# Minibinder variants against an Aspergillus fungal-type protein kinase domain-containing protein

Target sequence: MTSQPLSVFFRHVTLFSALTAIKPDSTVSPVSIFWTNACIAFFPLFSGFKVAGNEVVWGDDKLPDCIVLQIAMLDPSSGPRGNDTVPSEKLVFVVQCRISQKDTPSEWESAEGQLLDHCLGHIRGITRTFAATAIGTKVRFWRYNKPELTPLFANDKTYHLLDGSDSCEVEQCLNYIRENGWNWVQYGTRRP

Starting minibinder: SGYTNAEADRIGLDLFDAGENAEALRLLTQGVSGHSREDLEIFLSNLRVVIAFNRREARAARQ

In silico complex, binder last:
Amino acid sequence: MTSQPLSVFFRHVTLFSALTAIKPDSTVSPVSIFWTNACIAFFPLFSGFKVAGNEVVWGDDKLPDCIVLQIAMLDPSSGPRGNDTVPSEKLVFVVQCRISQKDTPSEWESAEGQLLDHCLGHIRGITRTFAATAIGTKVRFWRYNKPELTPLFANDKTYHLLDGSDSCEVEQCLNYIRENGWNWVQYGTRRP
Amino acid sequence: SGYTNAEADRIGLDLFDAGENAEALRLLTQGVSGHSREDLEIFLSNLRVVIAFNRREARAARQ
């Protein structure tokens, strides 16, 4: 690649400052603050999205350095003209946030397993969603298709958000998830 | 068409003084090459905000 535009993570000071607030010795809070604001930017309220966080219970164990964000989407076809007065809602994206100190091969593997366990135990019995494991300033993207996680794209890459090129690829992943999340959850493909 | 080597070195020194680790410093300073001048000015403006935040936090930690 010879030239790339700046990603939103570098171009917009709010996201850039949230990103750079994630330090090697930070608690999980800066990681979750960054991802909360990134998700709000990519999954806007006025497009029918809700972003929620801090609500993960995995069995009897506590994970003090882990926060999970959940992005739900209202059915885009269920507007006020429908016969059903209660709009349906789907969980289209889940982000597991962990501290920078967990950036090791064994901890990445542990994070993937814990994310899978969360998806398997979701109270709505979901069969599909998009997901991410975020450790410090790095992230991997997944397709959850019960009972397994598989990489979002064939390249199976860990992106480093401080890398300008990688940050552009993360933007593309988030745009893809926004555009395809409902159809993935509902149908397992982009088309009905 | 982007910033000179001297400008990149100055940015790196400012980030080091503000307490960025070596990997973050290398990755962020690599971002000054290969972009349009308009994008580099936006990046620099945002970077100055971050450097100011880092310097404020470093001062508070030394009290």

All structures and outcomes below were computed, and none was measured in an experiment.

## Around the target's Phe10 and Phe16

Trial 1 changed Val50 to Leu in the binder's third helix, where the valine lay against target Phe16 and Ser17. In the predictions, the edit appeared to compromise binding. The variant could not be placed on the target with confidence, so its contacts were unknown; leucine may have been too long for the space.

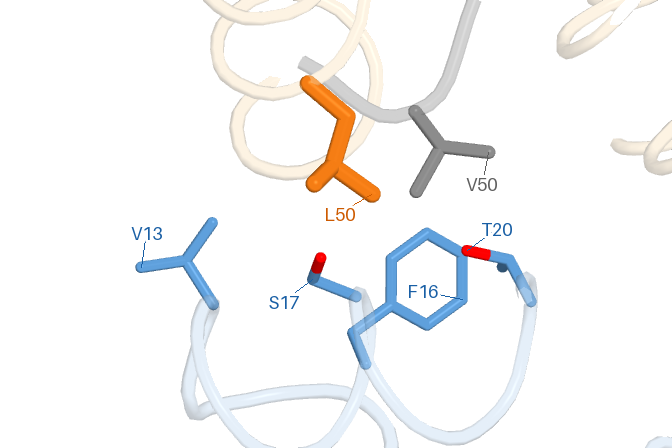
Val50 to Leu, with the old side chain in gray, the new one in orange, and target Val13, Phe16, Ser17 and Thr20 in blue. Only one of the repeated predictions is pictured each time, with dashes for its possible hydrogen bonds; the text counts only contacts that most of the models share.

Trial 2 changed the binder's own Phe16 to Leu, at a first-helix position with no consistent target contact. Predicted affinity stayed about the same, and the edit was not kept. Leucine found no steady partner either, but the binder shifted. Its Ala6 and Asp9 moved against the target's His160 to Asp163 loop, while its Leu27 left His160 and Leu162 and its Glu20 lost a salt bridge to target Lys23. These changes may have cancelled out.

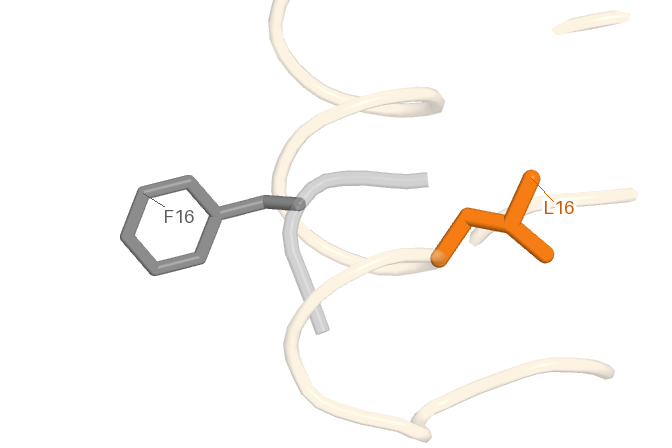
Binder Phe16 to Leu, with the old binder overlaid on the new pose and no target residue near enough to draw.

Trial 3 changed Asn46 to Val in the third helix. The asparagine hydrogen-bonded to the backbone of target Phe10 and Arg11 and touched Val13 and Phe16. With valine included, the binder was expected to underperform the working design, which was still the starting sequence. No reliable pose emerged, plausibly because a valine side chain cannot supply those hydrogen bonds.

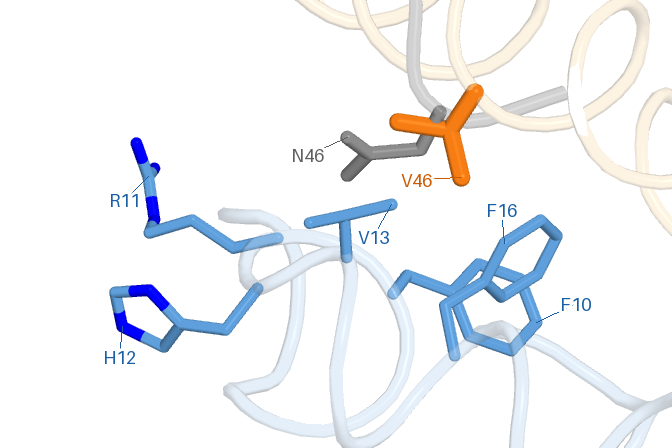
Asn46 to Val, overlaid on the earlier pose, with target Phe10, Arg11, His12, Val13 and Phe16.

Trial 4 changed Phe53 to Ser, farther along the third helix, where the ring had no lasting contact with the target. The variant was modelled to engage about as strongly as the working design and was not retained. Serine also stayed clear, suggesting that the position contributed little in this pose.

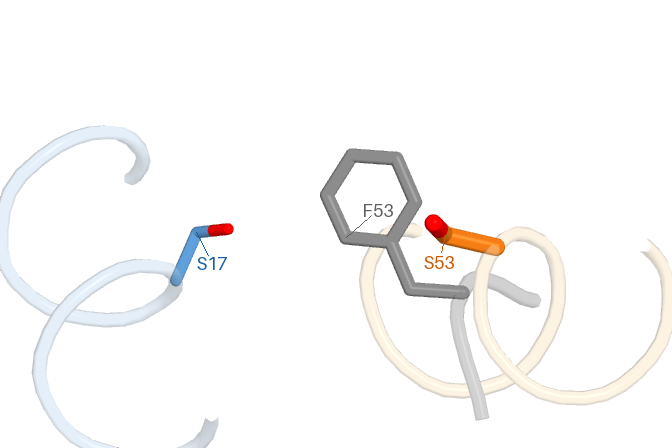
Phe53 to Ser, with target Ser17.

Trial 5 changed Leu28 to Lys in the second helix, where the leucine rested on target Phe10, Phe16 and Leu162. In this binder, the edit reduced predicted binding. The model settled on no dependable arrangement. A likely cause was the cost of burying a charge among three nonpolar side chains.

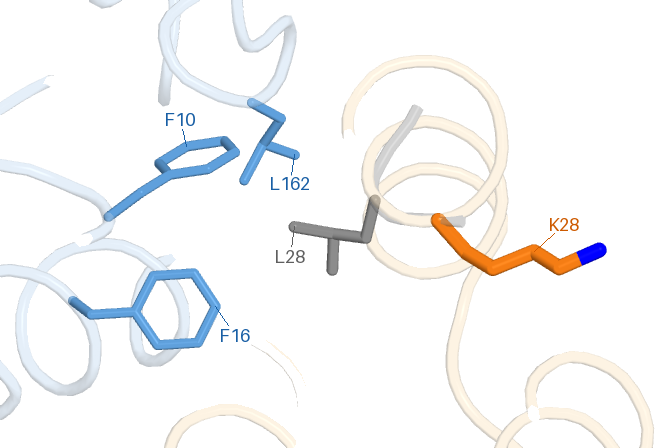
Leu28 to Lys, overlaid on the earlier pose, with target Phe10, Phe16 and Leu162.

Trial 6 changed Asp9 to Leu in the first helix, replacing a residue with no stable target contact. The variant was predicted to perform better and became the working design. Leu9 reached target Phe10, Phe16 and Leu162, and the pose shifted to bring binder Ala6 against target His160, Leu162 and Asp163. The binder gave up the same Glu20 and Leu27 contacts as in trial 2. Since that similar shift had been neutral, the gain probably came from leucine covering the hydrophobic patch.

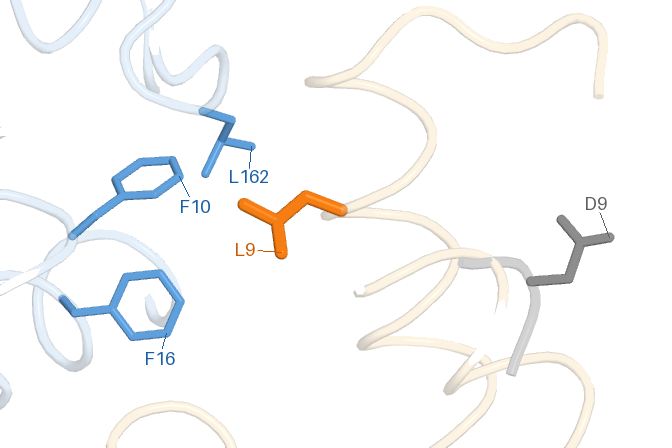
Asp9 to Leu, with the old binder overlaid on the new pose, beside target Phe10, Phe16 and Leu162.

## Target loops and exposed backbone

Trial 7 changed Asn5 to Met near the start of the first helix, where the asparagine only grazed target Leu162 and Asp163. As modelled, the edit appeared to impair binding. Methionine reached target Gly164, but binder Arg10 lost its hydrogen bonds to the backbone of target Thr20 and Ile22 and its contact with Lys23. The new packing apparently did not repay that loss.

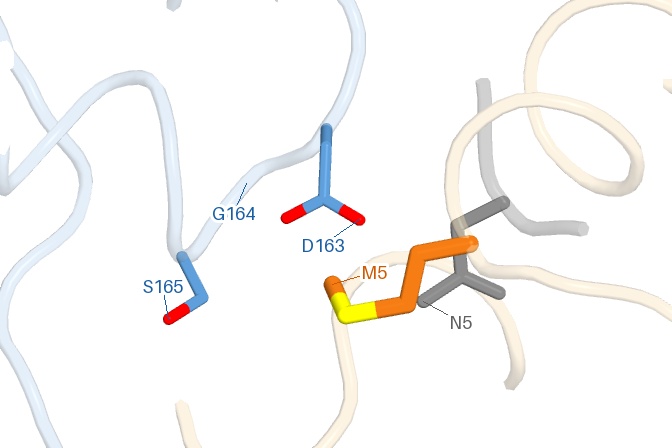
Asn5 to Met, with target Asp163, Gly164 and Ser165.

Trial 8 changed Asn46 to Leu, again replacing the amide that bonded to the backbone of target Phe10 and Arg11 beside Val13 and Phe16. Predicted affinity fell sharply, and no trustworthy pose was found. Leucine is near asparagine in size but has no polar group. Together with the valine result, this suggested that the site needed hydrogen bonding as well as packing.

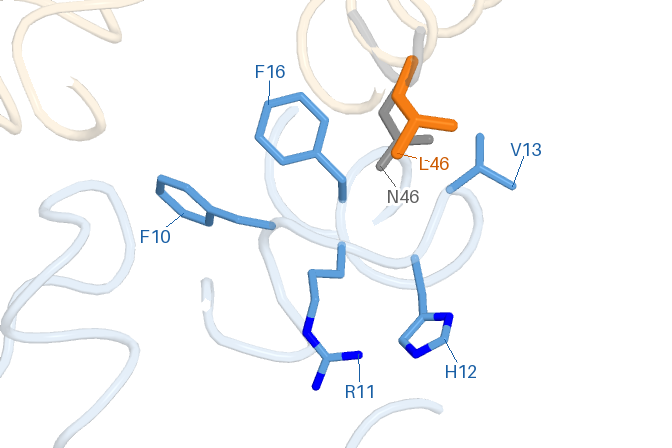
Asn46 to Leu, with target Phe10, Arg11, His12, Val13 and Phe16.

Trial 9 changed Gly34 to Asn in the loop before the third helix, where the glycine brushed target Thr2, Ser3 and Gln4. With this edit, the binder was expected to track the working design closely, and glycine was kept. Asparagine only skimmed Ser3 and Gln4, so this edge seemed to have room for a side chain without rewarding this one.

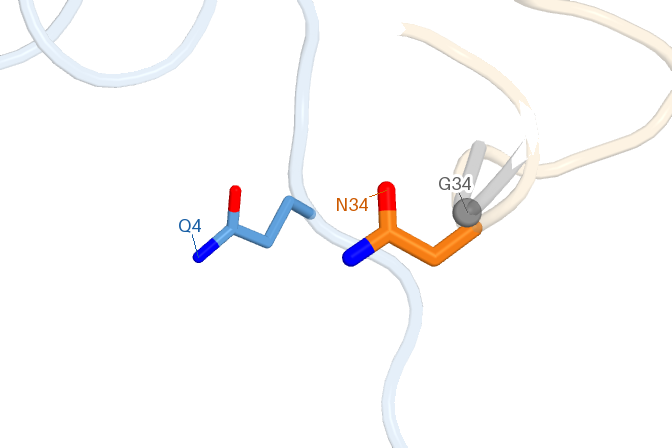
Gly34 to Asn, with target Gln4.

## The first helix along the target's Lys23 and Leu162

Trial 10 changed Asp17 to Ile in the first helix, where the aspartate had no regular target partner. The variant was computed to engage more strongly and became the working design, carrying Leu9 with it. Ile17 nestled against target Thr20, Lys23 and Leu162, and its backbone hydrogen-bonded to Lys23. The pose moved again: binder Leu13 settled onto target Phe10, Phe16 and Leu162, while binder Ala6 left the His160 loop. A nonpolar residue here probably let the middle of the helix cover the hydrophobic patch.

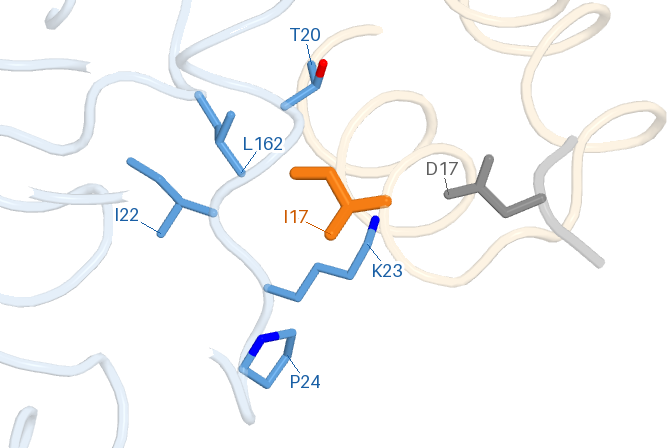
Asp17 to Ile, with the old binder overlaid on the new pose, beside target Thr20, Ile22, Lys23, Pro24 and Leu162.

Trial 11 changed Arg10 to Glu in the first helix, where the arginine now lay along target His160 and Leu162. In this binder, the charge reversal greatly reduced predicted binding. Glutamate kept both contacts and even hydrogen-bonded to His160, but it sat close to target Asp163. Repulsion between the two carboxylates likely outweighed the added bond.

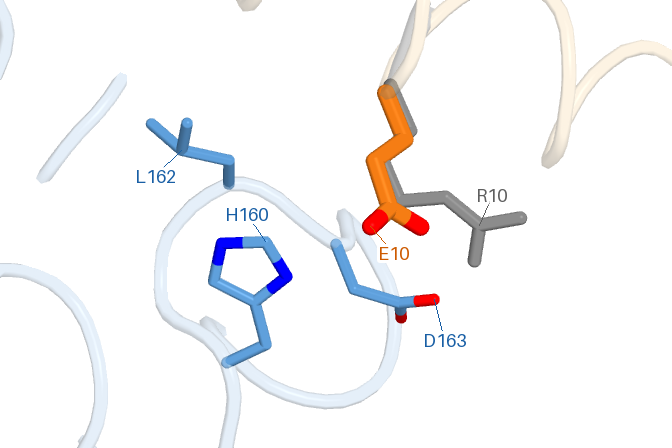
Arg10 to Glu, with target His160, Leu162 and Asp163.

## The hydrophobic centre and its rim

Trial 12 changed Leu47 to Val in the third helix, where the leucine touched target Phe16. Against the target, the variant was predicted to perform better, and Val47 joined the working design. Valine still met Phe16, and binder Val32 gained a contact with target Leu6. The smaller side chain may have let the surfaces fit more closely, though the contacts did not establish this.

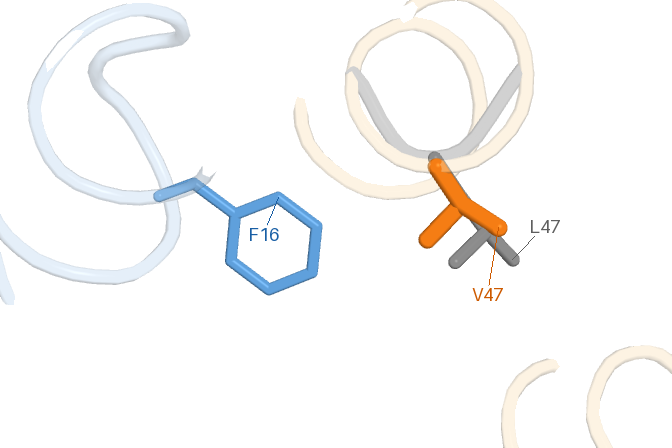
Leu47 to Val, with target Phe16.

Trial 13 changed Ile17 to Leu. The isoleucine contacted target Thr20, Lys23 and Leu162, with a backbone hydrogen bond to Lys23. By the computation, the swap appeared to compromise binding. Leucine held on to Thr20 alone. Because the two residues are similarly hydrophobic isomers, the difference probably lay in shape, with isoleucine branching nearer the backbone.

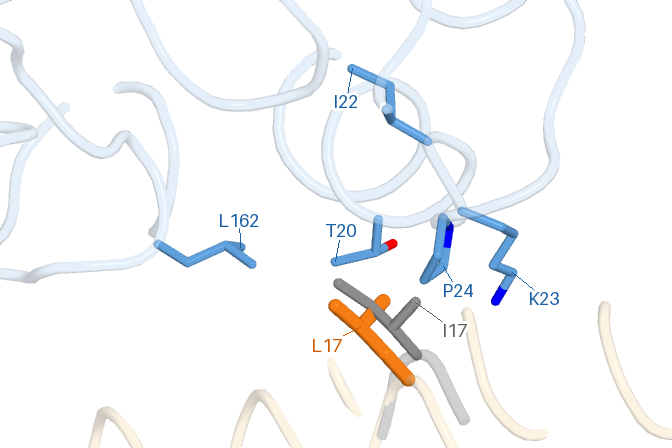
Ile17 to Leu, with target Thr20, Ile22, Lys23, Pro24 and Leu162.

Trial 14 again changed binder Phe16 to Leu, but by now the ring leaned on the target's Phe16 and Thr20. The edit improved predicted affinity and was carried forward. Leucine touched only target Phe16; elsewhere, binder Phe53 met target Ser17 and binder Val32 left target Leu6. Removing bulk may have helped the third helix settle. The contrast with trial 2 suggested that the edit's value depended on the pose and the surrounding residues.

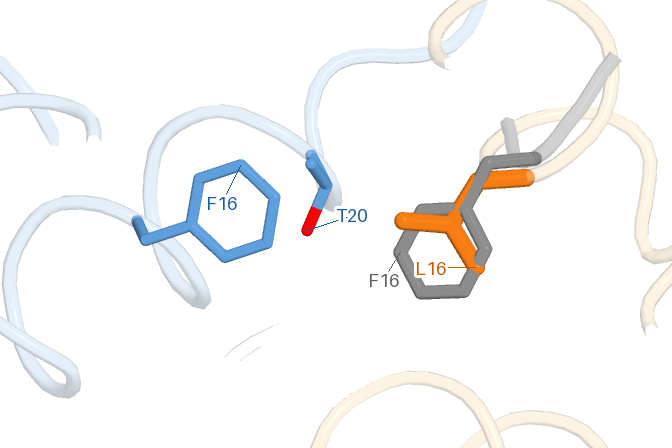
Binder Phe16 to Leu, with target Phe16 and Thr20.

Trial 15 changed Phe43 to Ile in the third helix, where the ring spanned target Leu6, Phe10 and Phe16. With isoleucine in place, the binder was expected to fall short of the working design. It reached Leu6 and Phe10 but not Phe16, and binder Asp39 lost both its packing against target Leu6 and its hydrogen bond to that residue's backbone. Isoleucine seemed too short to bridge the patch.

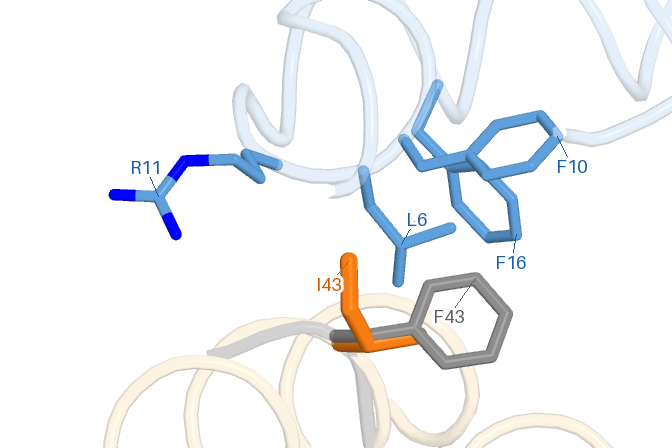
Phe43 to Ile, with target Leu6, Phe10, Arg11 and Phe16.

## Around the target's Lys23

Trial 16 changed Ile17 to Arg, at the position touching target Thr20, Lys23 and Leu162. The variant was modelled to engage about as strongly as the working design, and isoleucine stayed. Arginine lost Lys23 but kept Thr20 and Leu162 and hydrogen-bonded to the backbone of target Ile22. Its long aliphatic stem and the new bond probably made up for what was lost.

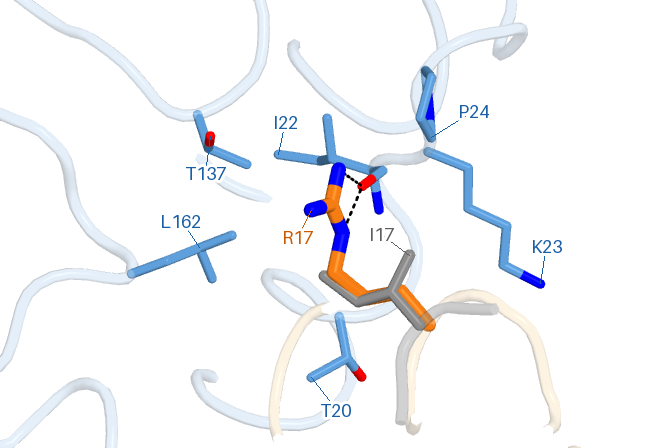
Ile17 to Arg, with target Thr20, Ile22, Lys23, Pro24, Thr137 and Leu162.

Trial 17 changed Glu57 to Val late in the third helix, where the glutamate made only glancing contact with target Lys23. In this binder, the edit left predicted binding essentially unaltered and was not adopted. Valine had no persistent contact, implying that the charge pairing had mattered little.

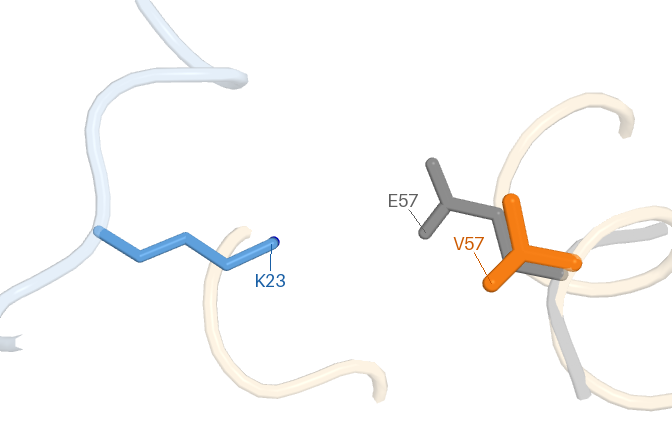
Glu57 to Val, with target Lys23.

Trial 18 changed Ile17 to Asp, restoring the starting residue where isoleucine met target Thr20, Lys23 and Leu162. The variant was predicted to perform far worse than the working design. Aspartate formed a salt bridge with Lys23 but lost the packing. Binder Arg10 left target His160 and binder Leu13 left target Phe10, although binder Val32 regained target Leu6. The salt bridge was apparently a poor substitute for nonpolar contacts that helped seat the first helix.

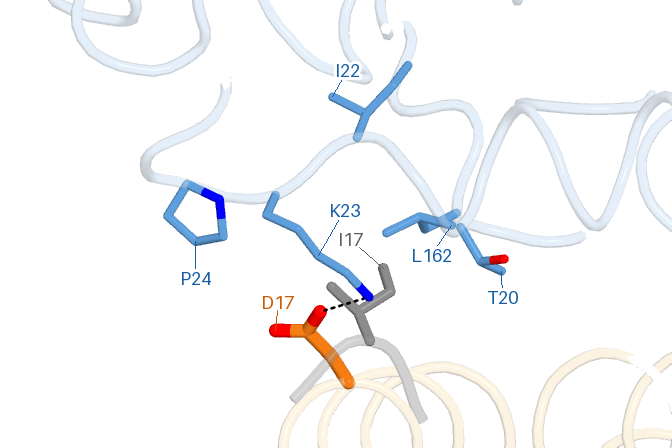
Ile17 to Asp, with target Thr20, Ile22, Lys23, Pro24 and Leu162.

## The whole interface

The best design overall came from trial 14 and combined Asp9 to Leu, Phe16 to Leu, Asp17 to Ile and Leu47 to Val. It was predicted to bind far better than the starting design, with a confidently modelled interface.

Its sequence: SGYTNAEALRIGLDLLIAGENAEALRLLTQGVSGHSREDLEIFLSNVRVVIAFNRREARAARQ

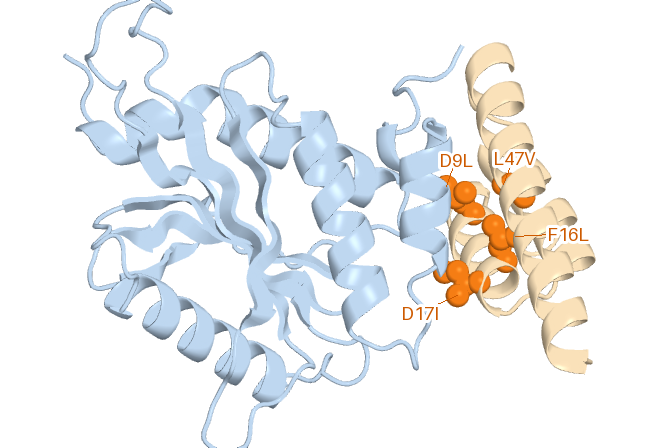
The final complex, with the target in pale blue, the binder in pale orange, and side chains that differ from the start as orange spheres.

The predictions favored nonpolar cover for target Phe10, Phe16 and Leu162, supplied by binder Leu9, Leu13, Leu16 and Ile17 on the first helix and Phe43, Val47 and Val50 on the third. Size preferences were local: position 43 did better with its aromatic ring, 16 with leucine once it faced the target, and 47 and 50 with valine over leucine. Position 17 favored a side chain reaching both target Thr20 and Leu162, as isoleucine and arginine did.

Around that centre, the predictions favored binder Asn46 bonded to the target backbone, and binder Arg10, which in the final model paired with target Asp163 and hydrogen-bonded to His160. Binder His35 and Asp39 also bonded to the backbone of target Gln4 and Leu6, respectively, and binder Glu38 and Asp39 formed salt bridges with target Arg11, though no trial varied those positions.

The binder substitutions that the predictions most strongly disfavored were an acid at 10 or 17 and leucine at 46. They also weighed against methionine at 5, leucine at 17 or 50, isoleucine at 43, valine at 46 and, in the starting design, lysine at 28.